Engineer: The target is the transcriptional activator FlhC from an unclassified Acidovorax.

Target sequence: MQLAKLEQLQYARELIQAKLRLSIVAALTDLTLEPLRKMWKEIHGERSPNGKLPESALSYVKTVQMVRNLSAIVLLHQRLHKTKEIQPRTLLQTWHAHNALLGQVDPSNVLDINAAYYALRDVRSNLLTVMQCNNCRISYIYDRELSLTSHCPYCKGE

Starting minibinder: MKVDSDIRRFWESLLEDKELSAAEARRRFKEIMTKKGVPEEDIDDFFFLLFFVARSPNPENSDLDALLAL

Computed backbone of the complex, before any changes:
């Protein structure tokens, strides 16, 4: 048995338990989709969702609180792992830490792992910018086409 | 882990004064951390998480310990 393959299968299980999309699981673990679909059905008792799904952080931002939470994921990943590169371990550790800390103080902060992944990916690809507020110097995610990020999520009207 | 008393006092004041602005809170935190030799970039990233927790509905004194463990 190859230990490296076993490790990726264990990560795939954790990512699927978290309901990360199988195309993303496959990309992160280098596993093919067939075993991942079987694993998904075994874990969740139903087939994975198909059809057209949101594919960007922008599709998840519906409130100022989501801007804060996605900003926290990006900053936390950088603080814990010192990289913009996304691996199963870094995504899972960051997502678990976010939910354990920020979800505990406010359950509405519990974050969809897909939203976390897309925020990290979009910052790595420069599709999202990390901007600093000119007033309070807090960093937050910004996109020109996303009105909820047009102002600092703390200072209102920045 | 033992929390520095200056950081603990700052945290307690932040929880007590809900009207303290993000800009003023950052200024106070930066003053403390700069005296301790922390690089400015590490100060800003950590302050964001700290302020996020402090302005949640139910922050507690012990939440600082969880933040520092990150």
């Amino acid at each position: 048995m190859q230990l490296a393959k076993l490790e990726q299968l264990q990560y795939a299980r954790e990512l699927i338990q978290a309901k990360l999309r199988l195309s993303i699981v496959a990309a992160l673990t280098d596993l093919t989709l067939e075993p991942l679909r079987k694993m998904w059905k075994e874990i969740h008792g139903e087939r994975s969702p198909n059809g057209k799904l949101p594919e960007s952080a922008l599709s998840y931002v519906k409130t100022v609180q989501m801007v804060r939470n996605l900003s926290a994921i990006v900053l936390l990943h950088q603080r814990l792992h010192k990289t913009k590169e996304i691996q199963p371990r870094t995504l899972l550790q960051t997502w678990h830490a976010h939910n354990a800390l920020l979800g505990q103080v406010d359950p509405s902060n519990v974050l969809d792992i897909n939203a976390a992944y897309y925020a990290l990916r979009d910052v790595r690809s420069n599709l999202l910018t990390v901007m600093q507020c000119n007033n309070c110097r807090i960093s937050y995610i910004y996109d020109r086409e996303l009105s909820l990020t047009s102002h600092c999520p703390y200072c209102k009207g920045e | 882990m033992k929390v520095d008393s200056d950081i603990r006092r700052f945290w307690e004041s932040l929880l007590e004064d809900k009207e303290l602005s993000a800009a003023e809170a950052r200024r106070r935190f930066k003053e403390i951390m700069t005296k301790k030799g922390v690089p400015e970039e590490d100060i800003d990233d950590f302050f964001f998480l700290l302020f996020f927790v402090a302005r949640s509905p139910n922050p507690e004194n012990s939440d600082l310990d969880a933040l520092l463990a990150l």

Analyst: All structures and binding effects here are computed estimates, untested by experiment.

Engineer: The first trial is F48Y in the binder. Good idea or bad idea for binding?

Analyst: Bad idea; predicted binding drops. Binder Phe48, in helix 3, sits against target Ser71, Ala72, Leu75, Ile138 and Tyr154. Tyrosine yields no reliable placement, perhaps because its hydroxyl lacks room.

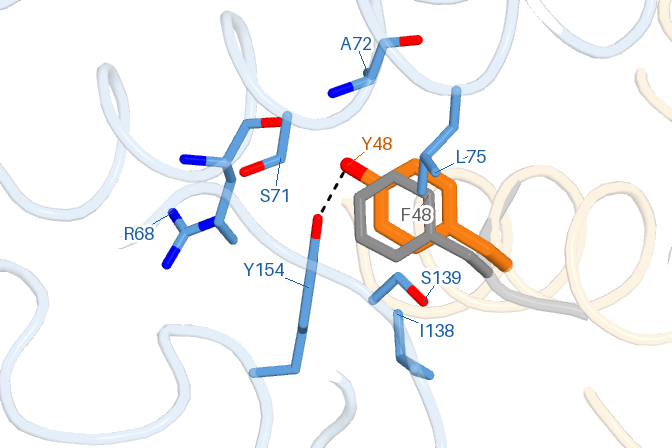
F48Y near target Leu75, Ile138 and Tyr154, with the old side chain gray, the new one orange and target residues blue. The close-ups each come from a single predicted structure, whose polar contacts are dashed; the description keeps to bonds found in a majority of the models.

Engineer: Is binding impaired by A23L?

Analyst: Yes, in the prediction. Binder Ala23, in helix 2, touches target Cys136. With leucine the docking becomes uncertain, suggesting a spot too tight for it.

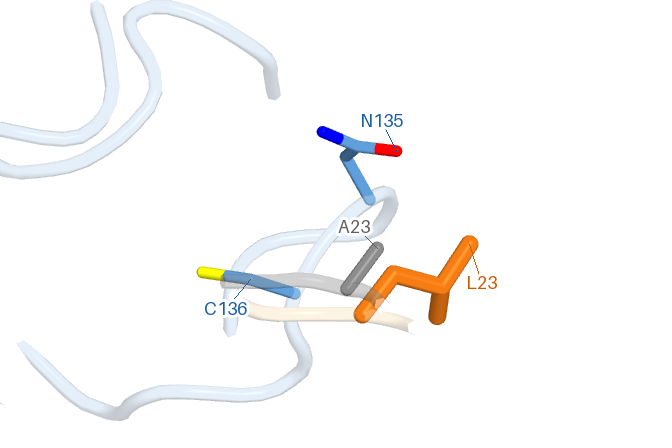
A23L beside target Asn135 and Cys136.

Engineer: S56M with D63I: keep or toss?

Analyst: Toss; predicted binding worsens greatly. In the binder's loop, Ser56 rests against target Val105, while Asp63 only grazes it. Both become hydrophobic, but no dependable complex emerges, and neither swap can be singled out.

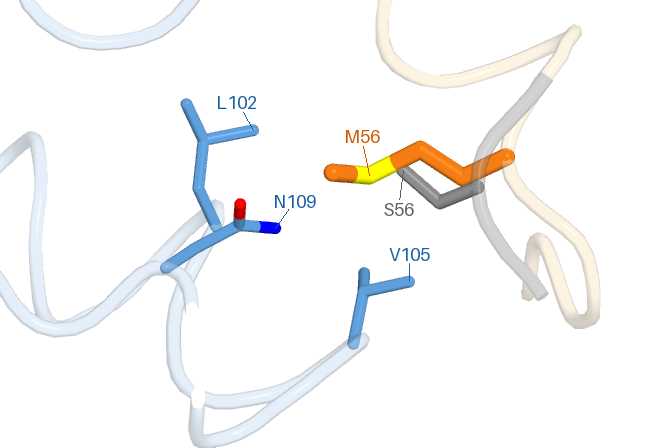
S56M near target Leu102, Val105 and Asn109.

Engineer: Does F52Q with P57N retain, exceed or fall short of the starting design's binding?

Analyst: It is predicted to fall short. Binder Phe52, in helix 3, nestles among target Arg68, Asn69, Ala72, Leu102, Asn109 and Tyr154, while loop residue Pro57 meets target Asp106. The variant's position is unresolved; losing either the aromatic surface or proline's rigidity could matter.

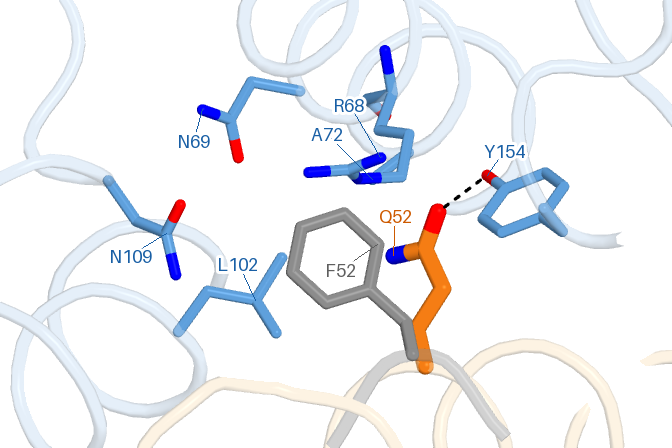
F52Q among target Arg68, Ala72, Leu102 and Tyr154.

Engineer: Is F48Q a good or bad idea?

Analyst: Good idea; predicted affinity rises sharply. Binder Gln48 keeps target Leu75 and Ile138, leaves Ser71, Ala72 and Tyr154, and hydrogen-bonds to the backbone of Ser139. Binder Asp42 gains a salt bridge to target Arg79, and binder Arg26 and Asp45 reach target Cys136 and Leu75, respectively. Removing the ring may let the helix seat better. This becomes the template, the design that further swaps build on.

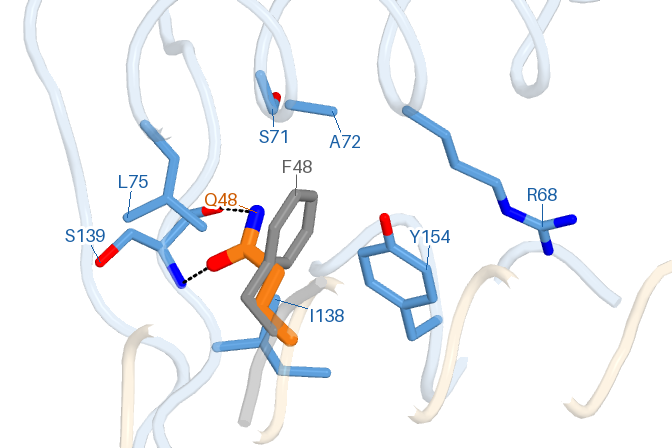
F48Q near target Leu75, Ile138 and Ser139.

Engineer: Do F51V and F52S together impair binding?

Analyst: Yes, severely, by prediction. Binder Phe51 leans on target Tyr154, next to the pocket holding binder Phe52. With both rings gone, the model cannot place the binder reliably, plausibly because too little surface is buried.

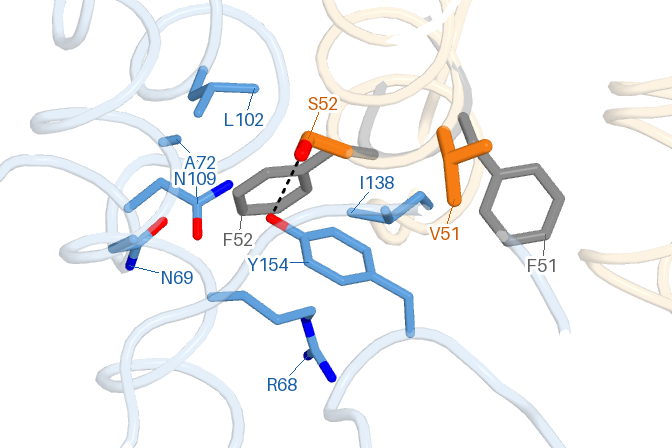
F52S and F51V near target Leu102, Ile138 and Tyr154.

Engineer: Keep or toss F51W with F52V?

Analyst: Toss; modeled binding is far worse. No trustworthy arrangement appears. A bigger ring at binder position 51, by target Tyr154, apparently cannot offset a small side chain at 52, and might itself fit poorly.

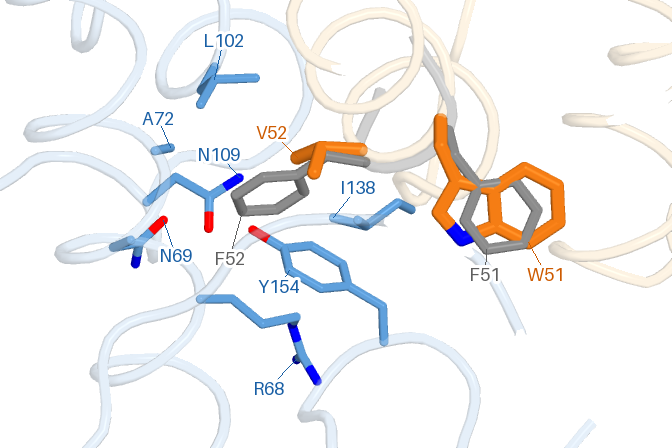
F52V and F51W near target Ala72, Leu102 and Tyr154.

Engineer: How does F52S alone measure up to the template?

Analyst: It falls far short in predicted binding. Even with binder Phe51 intact, the docking is uncertain. This isolates Phe52: serine is probably too small and polar to fill the space between target Ala72, Leu102 and Tyr154.

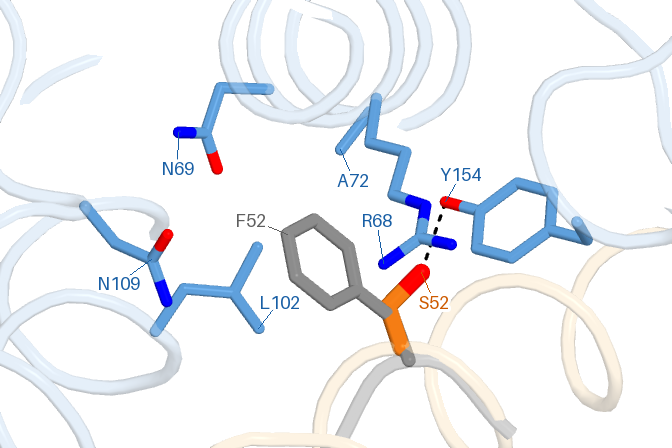
F52S among target Arg68, Ala72, Leu102 and Tyr154.

Engineer: A22L plus F52I: good idea or bad?

Analyst: Bad; predicted binding drops steeply. In binder helix 2, Leu22 keeps alanine's contact with target Cys136 and adds Ile138. But binder Ile52 reaches only target Leu102 and Tyr154, and the salt bridge from binder Asp42 to target Arg79 disappears. A branched chain may substitute poorly for the flat ring, though either swap could contribute.

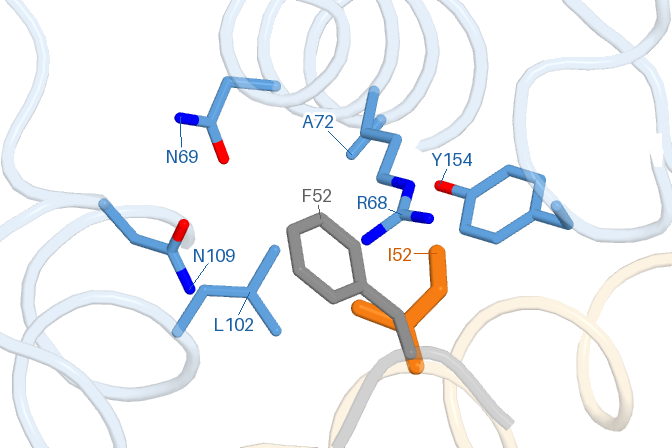
F52I among target Ala72, Leu102 and Tyr154.

Engineer: Does V53A impair binding?

Analyst: No, predicted binding is enhanced. This helix 3 position trades target Leu101 for Val105, and binder Leu70 gains a backbone hydrogen bond to target Arg79. Other contacts lapse, including binder Phe52 with target Tyr154, so contacts alone don't explain the gain. Ala53 joins the template.

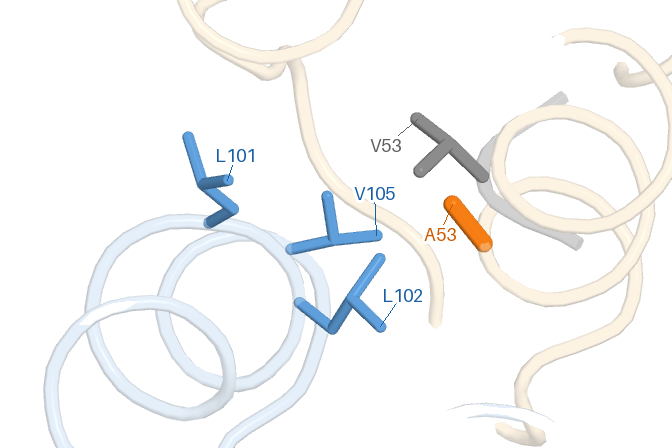
V53A near target Leu101, Leu102 and Val105.

Engineer: F52S on this template: keep or toss?

Analyst: Toss; predicted binding worsens. Binder Ser52 hydrogen-bonds to target Tyr154, as does binder Gln48, but the ring's contacts with target Arg68, Asn69, Ala72, Leu102 and Asn109 vanish. The new polar bonds seemingly cannot repay that loss.

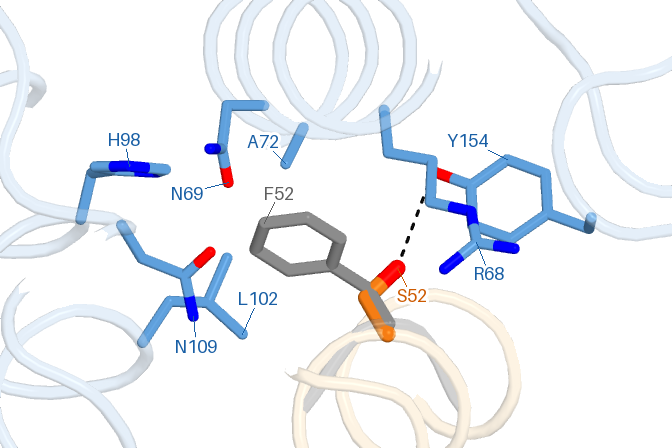
F52S near target Arg68, Leu102 and Tyr154.

Engineer: Does combining F52N, S56T, P59N and A66Y retain, exceed or fall short of the template's binding?

Analyst: It falls far short, as modeled, with no credible docking. Binder Ser56 hydrogen-bonds to target Asn109 in the template, while binder Pro59 and Ala66 hardly reach the target. Losing Phe52 is the likeliest cause, though the swaps aren't separated.

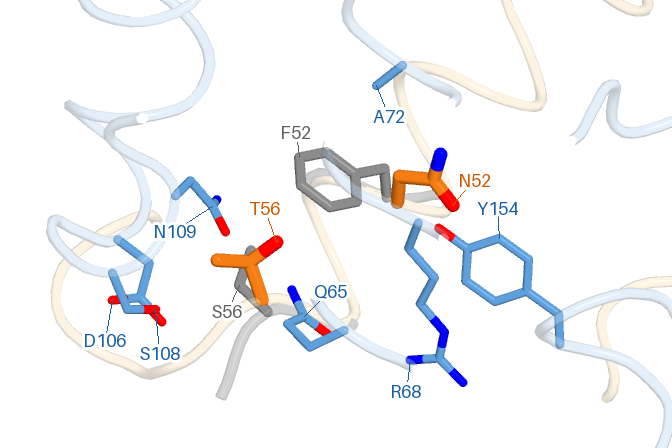
F52N and S56T, overlaid on the template's pose, near target Arg68, Asp106 and Asn109.

Engineer: Are A22Y, D44M, F46A and D63T together a good idea?

Analyst: No; expected binding plunges, and the binder's placement is unclear. Binder Asp44 and Asp63 are peripheral, but Ala22 touches target Cys136 and Phe46 lies against target Arg79. Crowding the former contact or stripping the latter could be responsible.

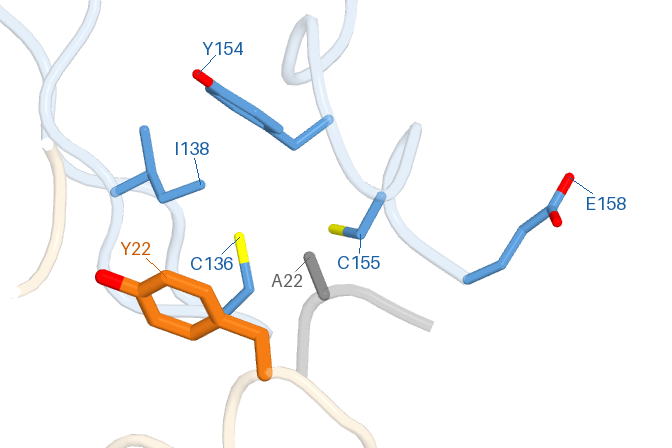
A22Y near target Cys136, Ile138 and Tyr154.

Engineer: Is binding impaired by D42E with F46Y?

Analyst: Not at all; it's predicted to improve. In binder helix 3, Tyr46 hydrogen-bonds to target Arg79, where phenylalanine simply rested against it. Glu42 only skims that arginine, losing aspartate's salt bridge, while binder Phe52 regains target Tyr154. The hydroxyl plausibly helps, but credit stays with the pair, and both enter the template.

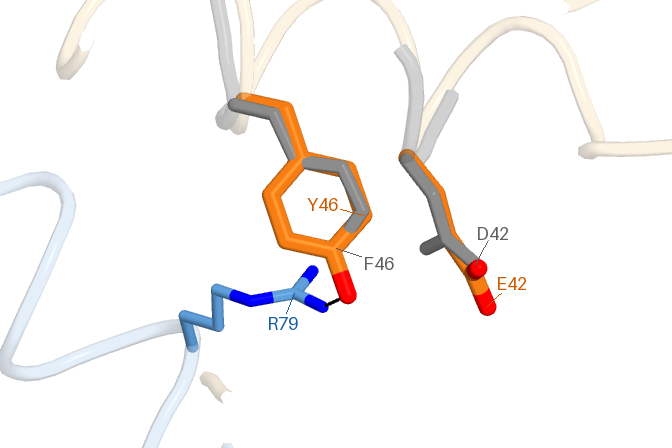
F46Y and D42E beside target Arg79.

Engineer: E31A, P57K, S62V and L70I: keep or toss?

Analyst: Keep; computed binding improves. Binder Lys57 stays against target Asp106 and forms a backbone-to-backbone hydrogen bond with Val105; unlike proline, lysine has a backbone NH to offer. Binder Val62 covers target Val105, which serine only brushed. Terminal Ile70 keeps leucine's contact with target Leu101 and backbone bond to Arg79, adding nonpolar contact with Leu76, Arg79 and Leu80. Binder position 31 has no consistent target contact either way. All four enter the template, with individual contributions unknown.

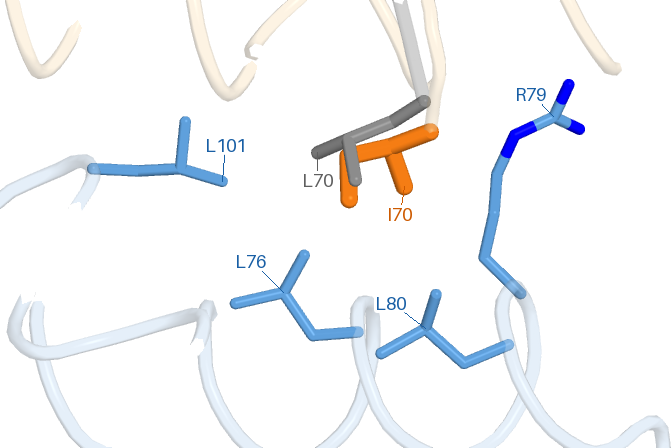
L70I among target Leu76, Arg79, Leu80 and Leu101.

Engineer: Does K57Q match, beat or trail the template?

Analyst: It trails in predicted binding. The binder shifts, and Gln57 meets target Asn109 instead of Val105 and Asp106. The template's salt bridge between binder Glu42 and target Arg79 also breaks. Lysine's positive charge may help hold the loop near the acidic Asp106.

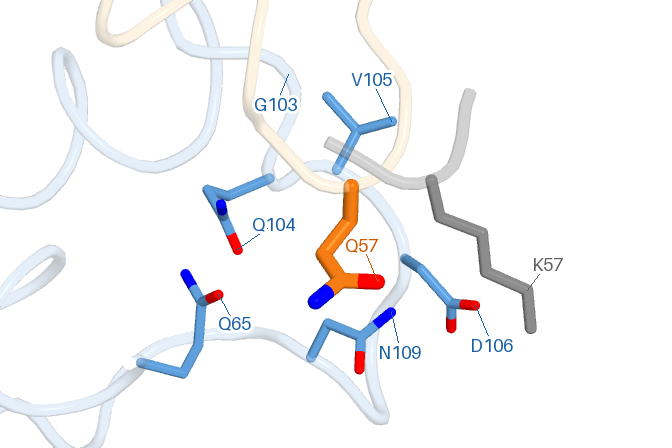
K57Q near target Val105, Asp106 and Asn109.

Engineer: Q48V with L67M: good idea or bad?

Analyst: Neither, really; predicted binding holds steady. Binder Val48 keeps target Leu75 and Ile138 but loses the Ser139 hydrogen bond. In binder helix 4, Met67 contacts target Leu101 more fully than leucine does. The effects might cancel, or both be small. The template stays.

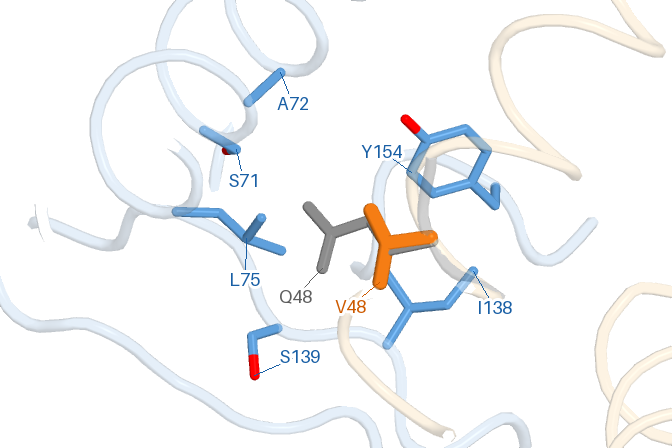
Q48V near target Leu75, Ile138 and Ser139.

Engineer: Do R26E, E42F, Q48E and I70V together impair binding?

Analyst: Yes, heavily in the prediction, leaving no reliable complex. Binder Arg26 lies against target Cys136 and Arg137, so glutamate there might ease charge repulsion. However, binder Phe42 cannot salt-bridge target Arg79, Glu48 brings charge beside target Leu75 and Ile138, and Val70 offers the target's leucines less surface. The cause can't be isolated.

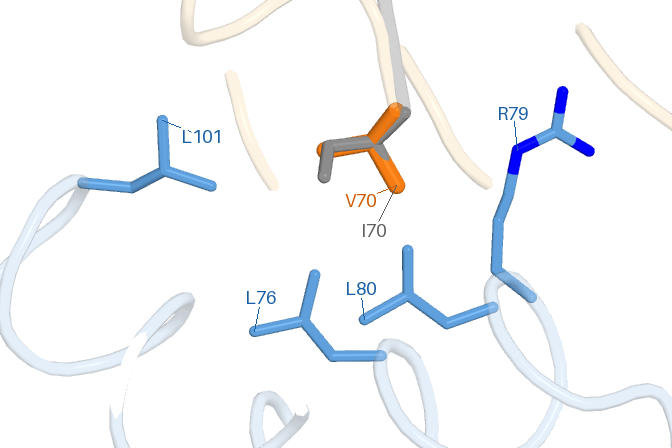
I70V, overlaid on the template's pose, near target Leu76, Arg79, Leu80 and Leu101.

Engineer: Keep or toss Q48L?

Analyst: Either; predicted binding is about the same, so the template stays. Binder Leu48 touches target Ala72, Leu75, Ile138 and Ser139 without glutamine's hydrogen bond. That bond thus seems dispensable, and the gain from F48Q may owe more to shedding the bulky ring.

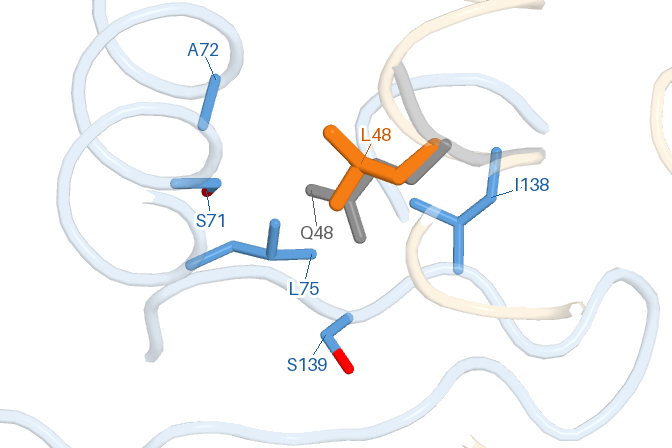
Q48L near target Ala72, Leu75, Ile138 and Ser139.

Engineer: Which design is best overall?

Analyst: The template carrying E31A, D42E, F46Y, F48Q, V53A, P57K, S62V and L70I. It is predicted to bind far better than the start, with a confidently modeled interface.

Final sequence: MKVDSDIRRFWESLLEDKELSAAEARRRFKAIMTKKGVPEEEIDDYFQLLFFAARSKNPENVDLDALLAI

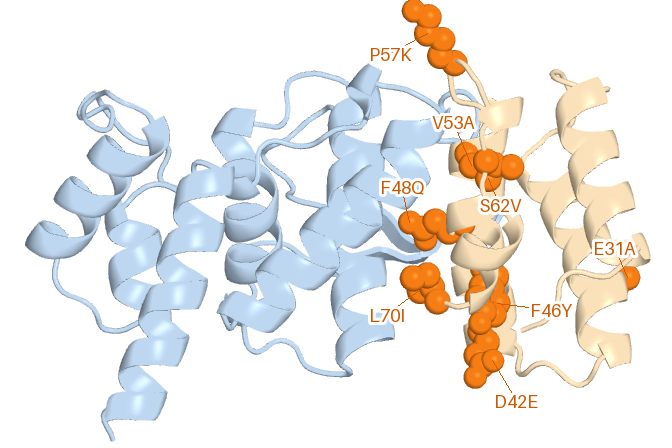
The final complex, with the target pale blue, the binder pale orange and side chains that differ from the start as orange spheres.

Engineer: What does this target want from a binder?

Analyst: The predictions favor binder Phe52 filling the pocket around target Ala72, Leu102 and Tyr154, with Phe51 alongside. Binder position 48, facing target Leu75 and Ile138, suits a neutral, nonaromatic side chain such as glutamine or leucine. Target Arg79 is met by binder Glu42 and Asp45 through salt bridges, and by Tyr46 through a hydrogen bond. Around target Val105 and Asp106, the favored binder has small Ala53, positive Lys57 and hydrophobic Val62, while its Ile70 covers target Leu76, Leu80 and Leu101.

On the binder, the predictions argue against smaller or polar replacements for Phe52, aromatic rings at 48, glutamine at 57 and leucine in place of Ala23.